The binder covers a largely hydrophobic surface on a tRNA-splicing endonuclease subunit Sen15 domain-containing protein from Phaffomycetaceae, made up of exposed strands, a neighbouring helix and flanking loops. Structures and binding changes alike are a model's predictions, not measurements.

Target: MSALHQVKQNLLFYSLWTDVKEVPLKEETVLSGIPKNHLLGDDEEEGNQGGVPAPIKPEFVLPIMLGEQLTPSRLSTVFEQLHSPKRLVAGVVNDDGTVVYYIVHNGIAKPKKN

Starting binder: PPSVELELNGKKFRISPYLEDGELLDEETYNKLQRKLKRAAKIVKENGTSITDFFKVFKEILEEDQ

The binder's second strand pairs with the target's backbone at Ile103 and His105, and the loop after it follows target residues Asn37 to Leu40. Its second helix lies across the target's Leu70, Val92 and Tyr102. Each step edits the baseline, the best binder so far, and edits are carried forward only where stated.

## Step 1: K56R

Lys56, in the binder's second helix, rests against the target's Leu66. K56R is predicted to be neutral. Arginine only grazes Leu66, suggesting that this contact matters little.

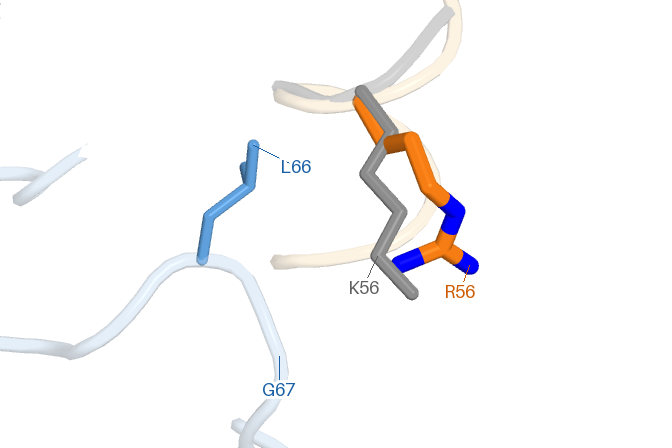
K56R beside the target's Leu66 and Gly67, with the old side chain gray, the new one orange and target residues blue. Only one of the repeated predictions is pictured each time, with dashes for its possible hydrogen bonds; some don't hold up in repeat predictions, and the text doesn't count them.

## Step 2: K12M/F13H/E20S

On the second strand, Lys12 brushes the target's Gly107 and Phe13 lies against its Pro72, Leu75 and Val104. Loop residue Glu20 hydrogen-bonds to the target's Asn37. The variant scores below the baseline. Met12 stays peripheral, His13 retains only Pro72, and Ser20 loses the hydrogen bond. Polar histidine probably suits the hydrophobic patch poorly, though the edits cannot be separated.

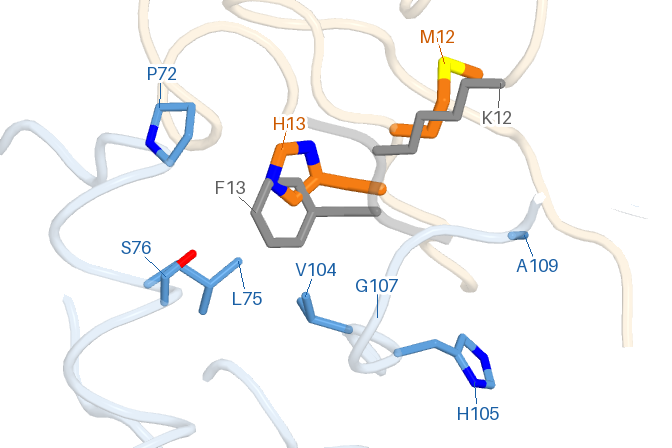
F13H and K12M near the target's Pro72, Leu75, Val104 and Gly107.

## Step 3: R14F/L19V/K59Y

Arg14 and Leu19 form backbone hydrogen bonds with the target's His105 and Leu40 respectively, and Lys59 meets its Asn94. The modelled interaction gets weaker. Both bonds survive, Phe14 adds the target's Gly107, Ile108 and Lys110, and Tyr59 hydrogen-bonds to its Asp96. The binder's Glu63 now approaches Asp96, so charge repulsion may offset the added contacts.

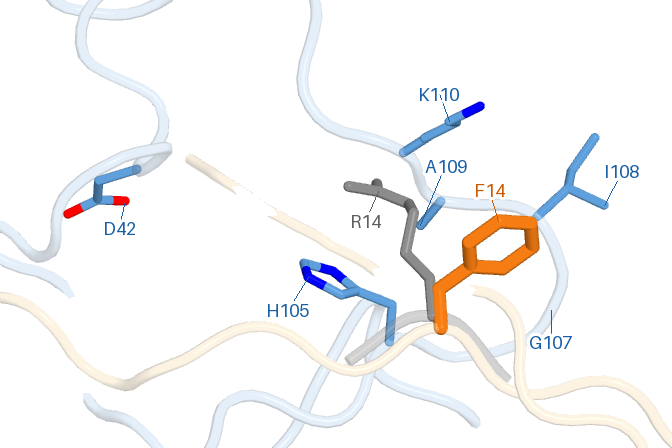
R14F beside the target's His105, Gly107, Ile108 and Lys110.

## Step 4: F58W

Phe58, in the second helix, leans on the target's Tyr102. Tryptophan here is predicted to be deleterious. It keeps that contact, but the binder's Tyr18 loses its backbone hydrogen bond to the target's Tyr101. The bulkier ring may nudge the adjoining interface out of alignment.

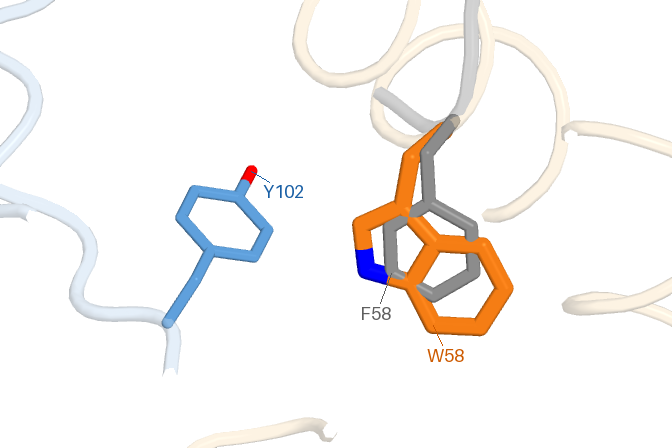
F58W against the target's Tyr102.

## Step 5: S50D

Ser50, just ahead of the second helix, touches the target's Gln69 and Leu70. S50D scores level with the baseline. Aspartate keeps both neighbours, so the site appears to tolerate a small charged group.

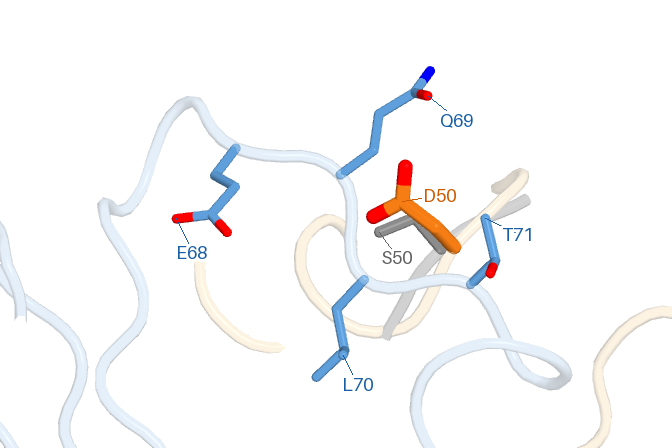
S50D beside the target's Gln69 and Leu70.

## Step 6: F13W/D21E/K56R

Phe13 covers the target's Pro72, Leu75 and Val104. Asp21 bonds to the backbone of its His38 and touches Leu40, while Lys56 meets Leu66. Together the edits are predicted to be beneficial, and all three enter the baseline.

Trp13 covers the same patch, Glu21 keeps the backbone bond but leaves Leu40, and Arg56 skims Leu66. Tryptophan's broader hydrophobic face is a plausible source of the gain. K56R was neutral alone, but the other two edits are not separated.

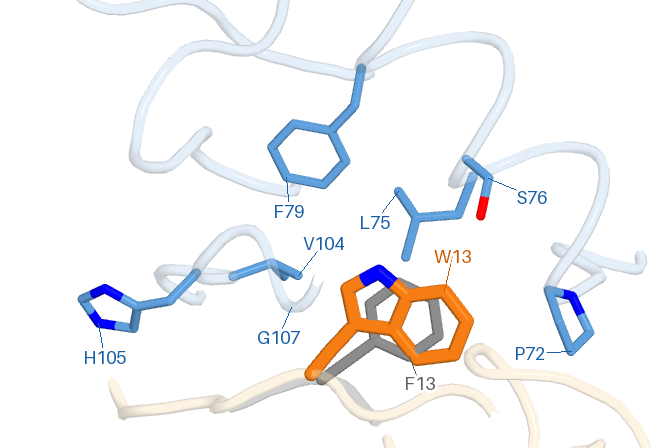
F13W among the target's Pro72, Leu75, Ser76, Phe79 and Val104.

## Step 7: Y18D/E21G/F55L

Loop residue Tyr18 nestles among the target's Trp17, Leu39, Val89, Tyr101 and Tyr102, hydrogen-bonding to Trp17 and the Tyr101 backbone. Glu21 pairs with the target's His38, and Phe55 covers its Ala90, Val92 and Tyr102. The variant scores far below the baseline. The model cannot place it reliably, leaving its contacts unknown. Removing two aromatic rings from hydrophobic sites, and putting a charge in one, is a likely cause.

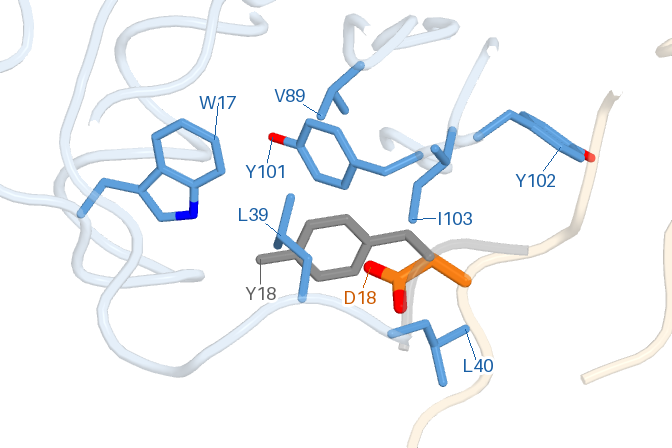
Y18D with the target's Trp17, Leu39, Val89 and Tyr101.

## Step 8: L8V

Leu8, on the first strand, contacts the target's Pro72. Shortening it to valine leaves the modelled interaction about the same. Valine still reaches Pro72, so a smaller hydrophobic group seems sufficient.

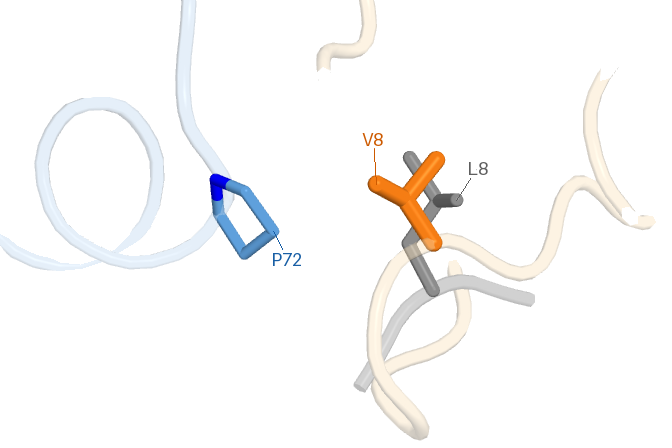
L8V next to the target's Pro72.

## Step 9: L24E

Leu24 sits in a binder loop with no lasting target contact. With glutamate there, the modelled interaction gets stronger, and L24E joins the baseline. Glu24 settles against the target's Leu40, and the binder's Thr52 gains a contact with the target's Ile64. Glutamate may lay its methylene groups on the leucine while keeping its charge in water.

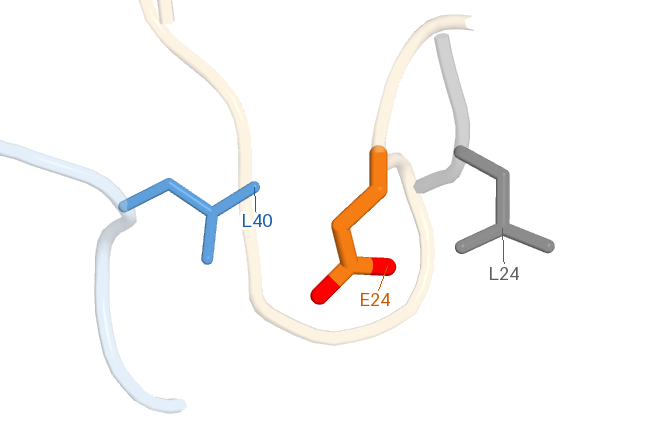
L24E beside the target's Leu40.

## Step 10: K11P/L19I/E24W

Lys11 lightly touches the target's Pro72 and Ser76, while Leu19 and Glu24 both rest on its Leu40. This combination is predicted to be strongly deleterious. Ile19 preserves its contact and backbone bond, but Pro11 and Trp24 have no stable partner, and the binder's Asn9 and Ile51 leave Pro72. Proline, lacking an amide hydrogen, may distort the strand, compounding the loss at position 24.

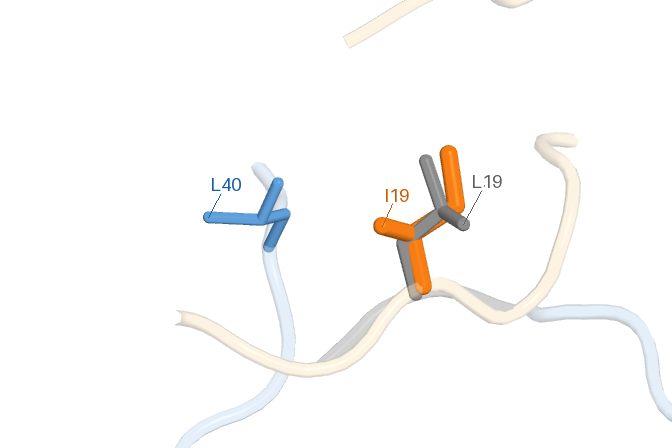
L19I against the target's Leu40.

## Step 11: S3Y/I51T/F55L

Ser3 has no persistent target contact. In the second helix, Ile51 bonds to the backbone of the target's Leu70 and touches Pro72 and Leu75, while Phe55 covers Ala90, Val92 and Tyr102. The modelled interaction gets much weaker. Neither Tyr3 nor Thr51 holds the target, and Leu55 moves to its Leu66, Gly67 and Glu68. Shrinking two hydrophobic anchors together apparently lets the helix slip.

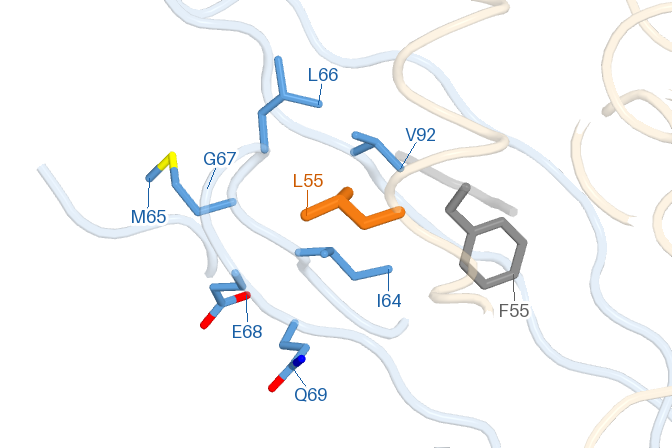
F55L near the target's Leu66, Gly67, Glu68 and Val92, with the old binder laid onto the new pose.

## Step 12: P1S/V4A/F58Y

Pro1 touches the target's Leu40, Val4 has no regular partner, and Phe58 meets the target's Tyr102. The predicted effect is neutral. Ser1 only brushes Leu40 and Gly41, Ala4 stays clear, and Tyr58 keeps Tyr102. An added hydroxyl seems easier to accommodate than tryptophan's second ring.

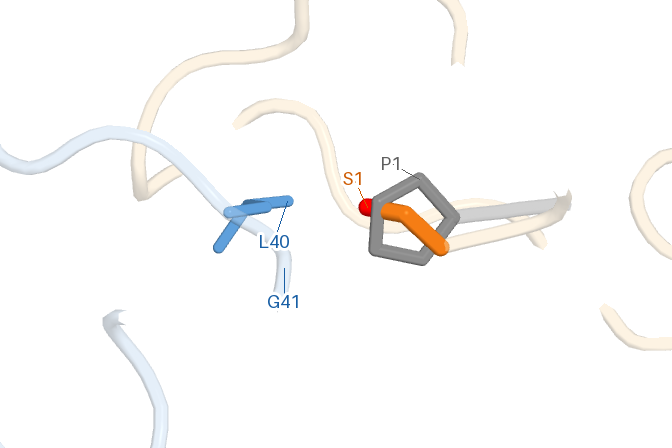
P1S near the target's Leu40 and Gly41.

## Step 13: F55E

Phe55 lies on the hydrophobic patch formed by the target's Ala90, Val92 and Tyr102. This single edit scores far below the baseline. Glu55 hydrogen-bonds to the target's Asn94 and Tyr102 but loses Ala90. Those bonds probably cannot repay the cost of removing the ring and drawing a carboxylate out of water.

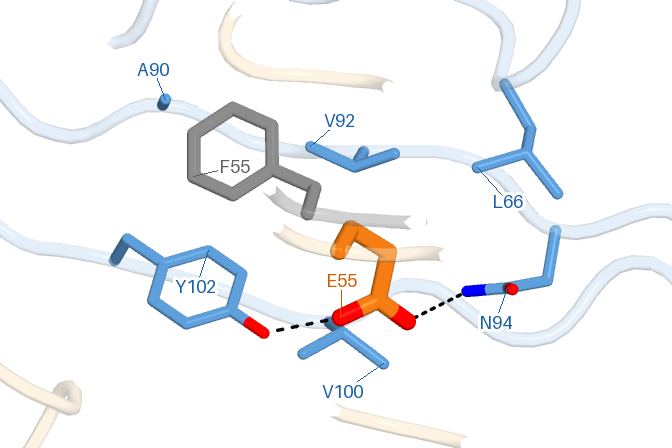
F55E among the target's Ala90, Val92, Asn94 and Tyr102.

## Step 14: P1N/W13F/S50G

Pro1 meets the target's Leu40, Trp13 spans its Pro72, Leu75, Ser76 and Phe79, and Ser50 touches Gln69 and Leu70. The modelled interaction weakens. Asn1 hydrogen-bonds to the Leu40 backbone, Phe13 trades Ser76 for Val104, and Gly50 scarcely reaches Leu70. The smaller ring or extra flexibility ahead of the helix could be responsible.

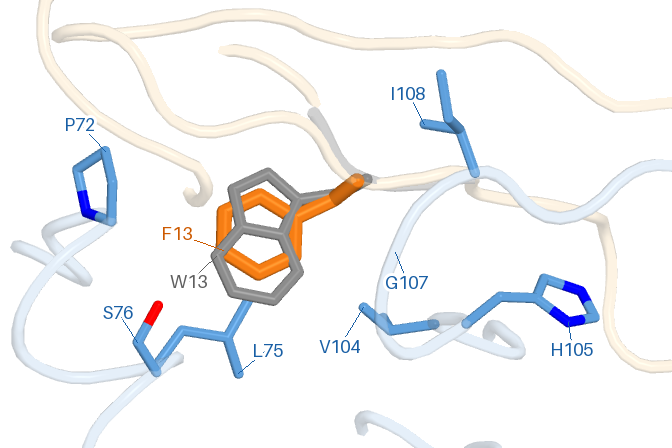
W13F near the target's Pro72, Leu75, Ser76 and Val104.

## Step 15: P1S

Pro1, at the binder's tip, rests on the target's Leu40. On its own, P1S is predicted to be neutral. Serine keeps the contact, suggesting that the proline ring is dispensable.

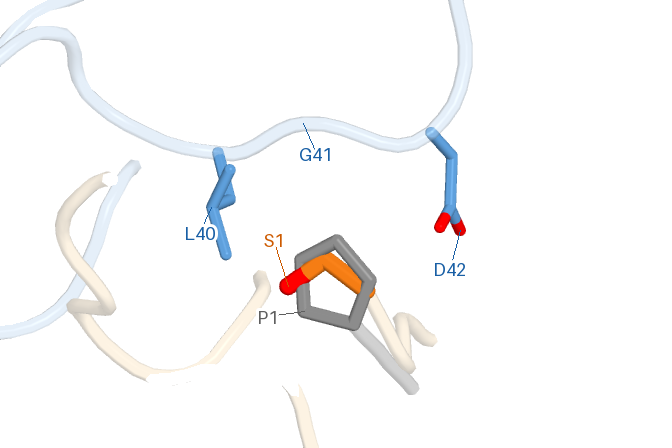
P1S beside the target's Leu40, Gly41 and Asp42.

## Step 16: N9E/F58Y/E60K

Loop residue Asn9 touches the target's Pro72 and Phe58 its Tyr102, while Glu60 makes no lasting contact. The variant scores about the same as the baseline. Glu9 and Tyr58 keep those partners and Lys60 stays off the target, which may explain why the charge changes pass unnoticed.

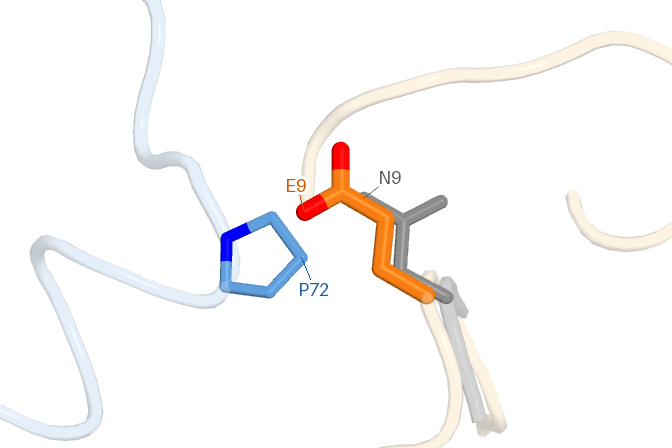
N9E next to the target's Pro72.

## Step 17: W13F/R14E/P17L

Trp13 covers the target's Pro72, Leu75, Ser76 and Phe79, Arg14 pairs with its His105, and the binder's Pro17 grazes target residues Tyr101 to Ile103. The modelled interaction is essentially unchanged. Phe13 keeps only Pro72 and Leu75, Glu14 retains the backbone bond despite its reversed charge, and Leu17 presses against Tyr102. Either tryptophan's advantage is small or the other edits make up for its loss.

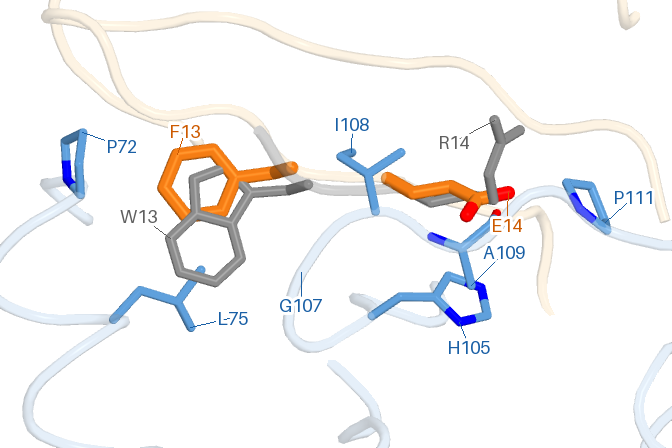
R14E and W13F near the target's Pro72, Leu75 and His105.

## Step 18: E23N/R56H/F58S

Glu23 brushes the target's Leu40, Arg56 lies against its Leu66, and Phe58 against its Tyr102. The set is predicted to be markedly deleterious. Asn23 drifts clear, His56 keeps Leu66, and Ser58 replaces ring packing with a hydrogen bond to Tyr102, which also loses contact with the binder's Tyr18. The missing ring is the likeliest cause, though F58S is not tested alone.

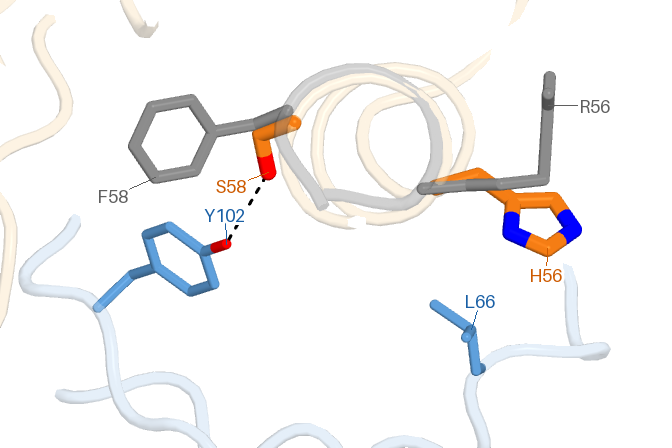
R56H and F58S beside the target's Leu66 and Tyr102.

## Step 19: E21Y/E23R/E24N

Of these loop glutamates, Glu21 bonds to the backbone of the target's His38, Glu23 skims its Leu40, and Glu24 rests on that leucine. The variant scores below the baseline. Tyr21 and Arg23 keep their predecessors' contacts, but Asn24 loses Leu40. This fits a useful role for Glu24, although the loop's overall change in charge may also matter.

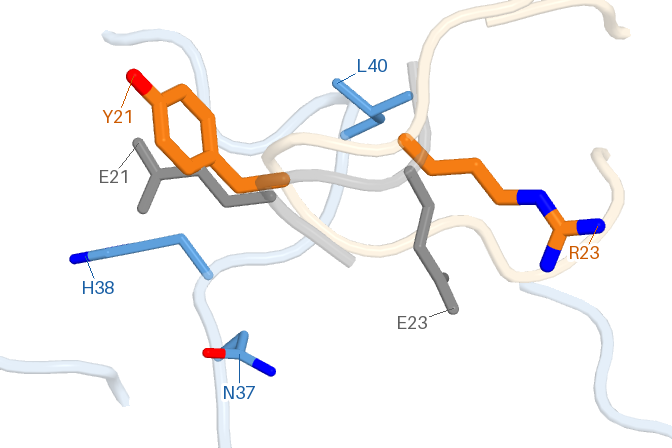
E21Y and E23R near the target's Asn37, His38 and Leu40.

## What the target wants

The best design carries F13W/D21E/L24E/K56R. It scores far above the starting binder, and its interface is predicted with confidence.

Final binder: PPSVELELNGKKWRISPYLEEGEELDEETYNKLQRKLKRAAKIVKENGTSITDFFRVFKEILEEDQ

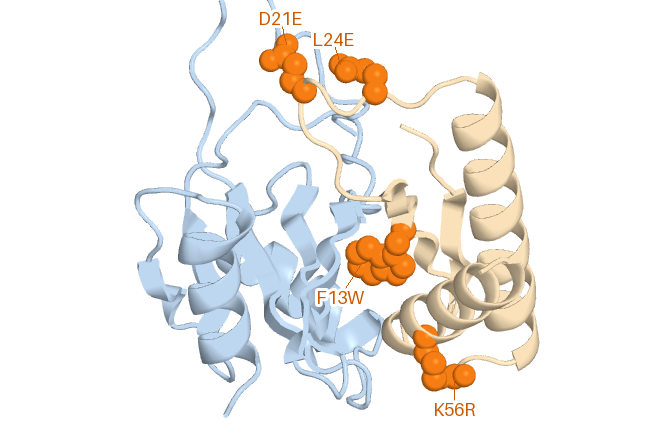
The final complex, with the target pale blue, the binder pale orange and side chains that differ from the start as orange spheres.

The predictions favor hydrophobic anchors set around a framework of backbone hydrogen bonds, made by binder positions 14, 16, 18, 19, 21 and 51. The clearest case is Phe55, over the target's Ala90, Val92 and Tyr102. Position 58 suits phenylalanine or tyrosine against Tyr102, and position 13 suits tryptophan, or in some settings phenylalanine, over Pro72 and Leu75. Tyr18 and Ile51 also appear worth keeping, though they were changed only alongside other edits. At the rim, glutamate is favored at position 24, beside the target's Leu40, while positions 1, 8, 50 and 56 tolerate modest substitutions.

The predictions argue against a charge at position 55, tryptophan at 58 and, less certainly, small or polar replacements for the other anchors or proline at 11. On this surface, new hydrogen bonds do not appear to make up for lost aromatic packing.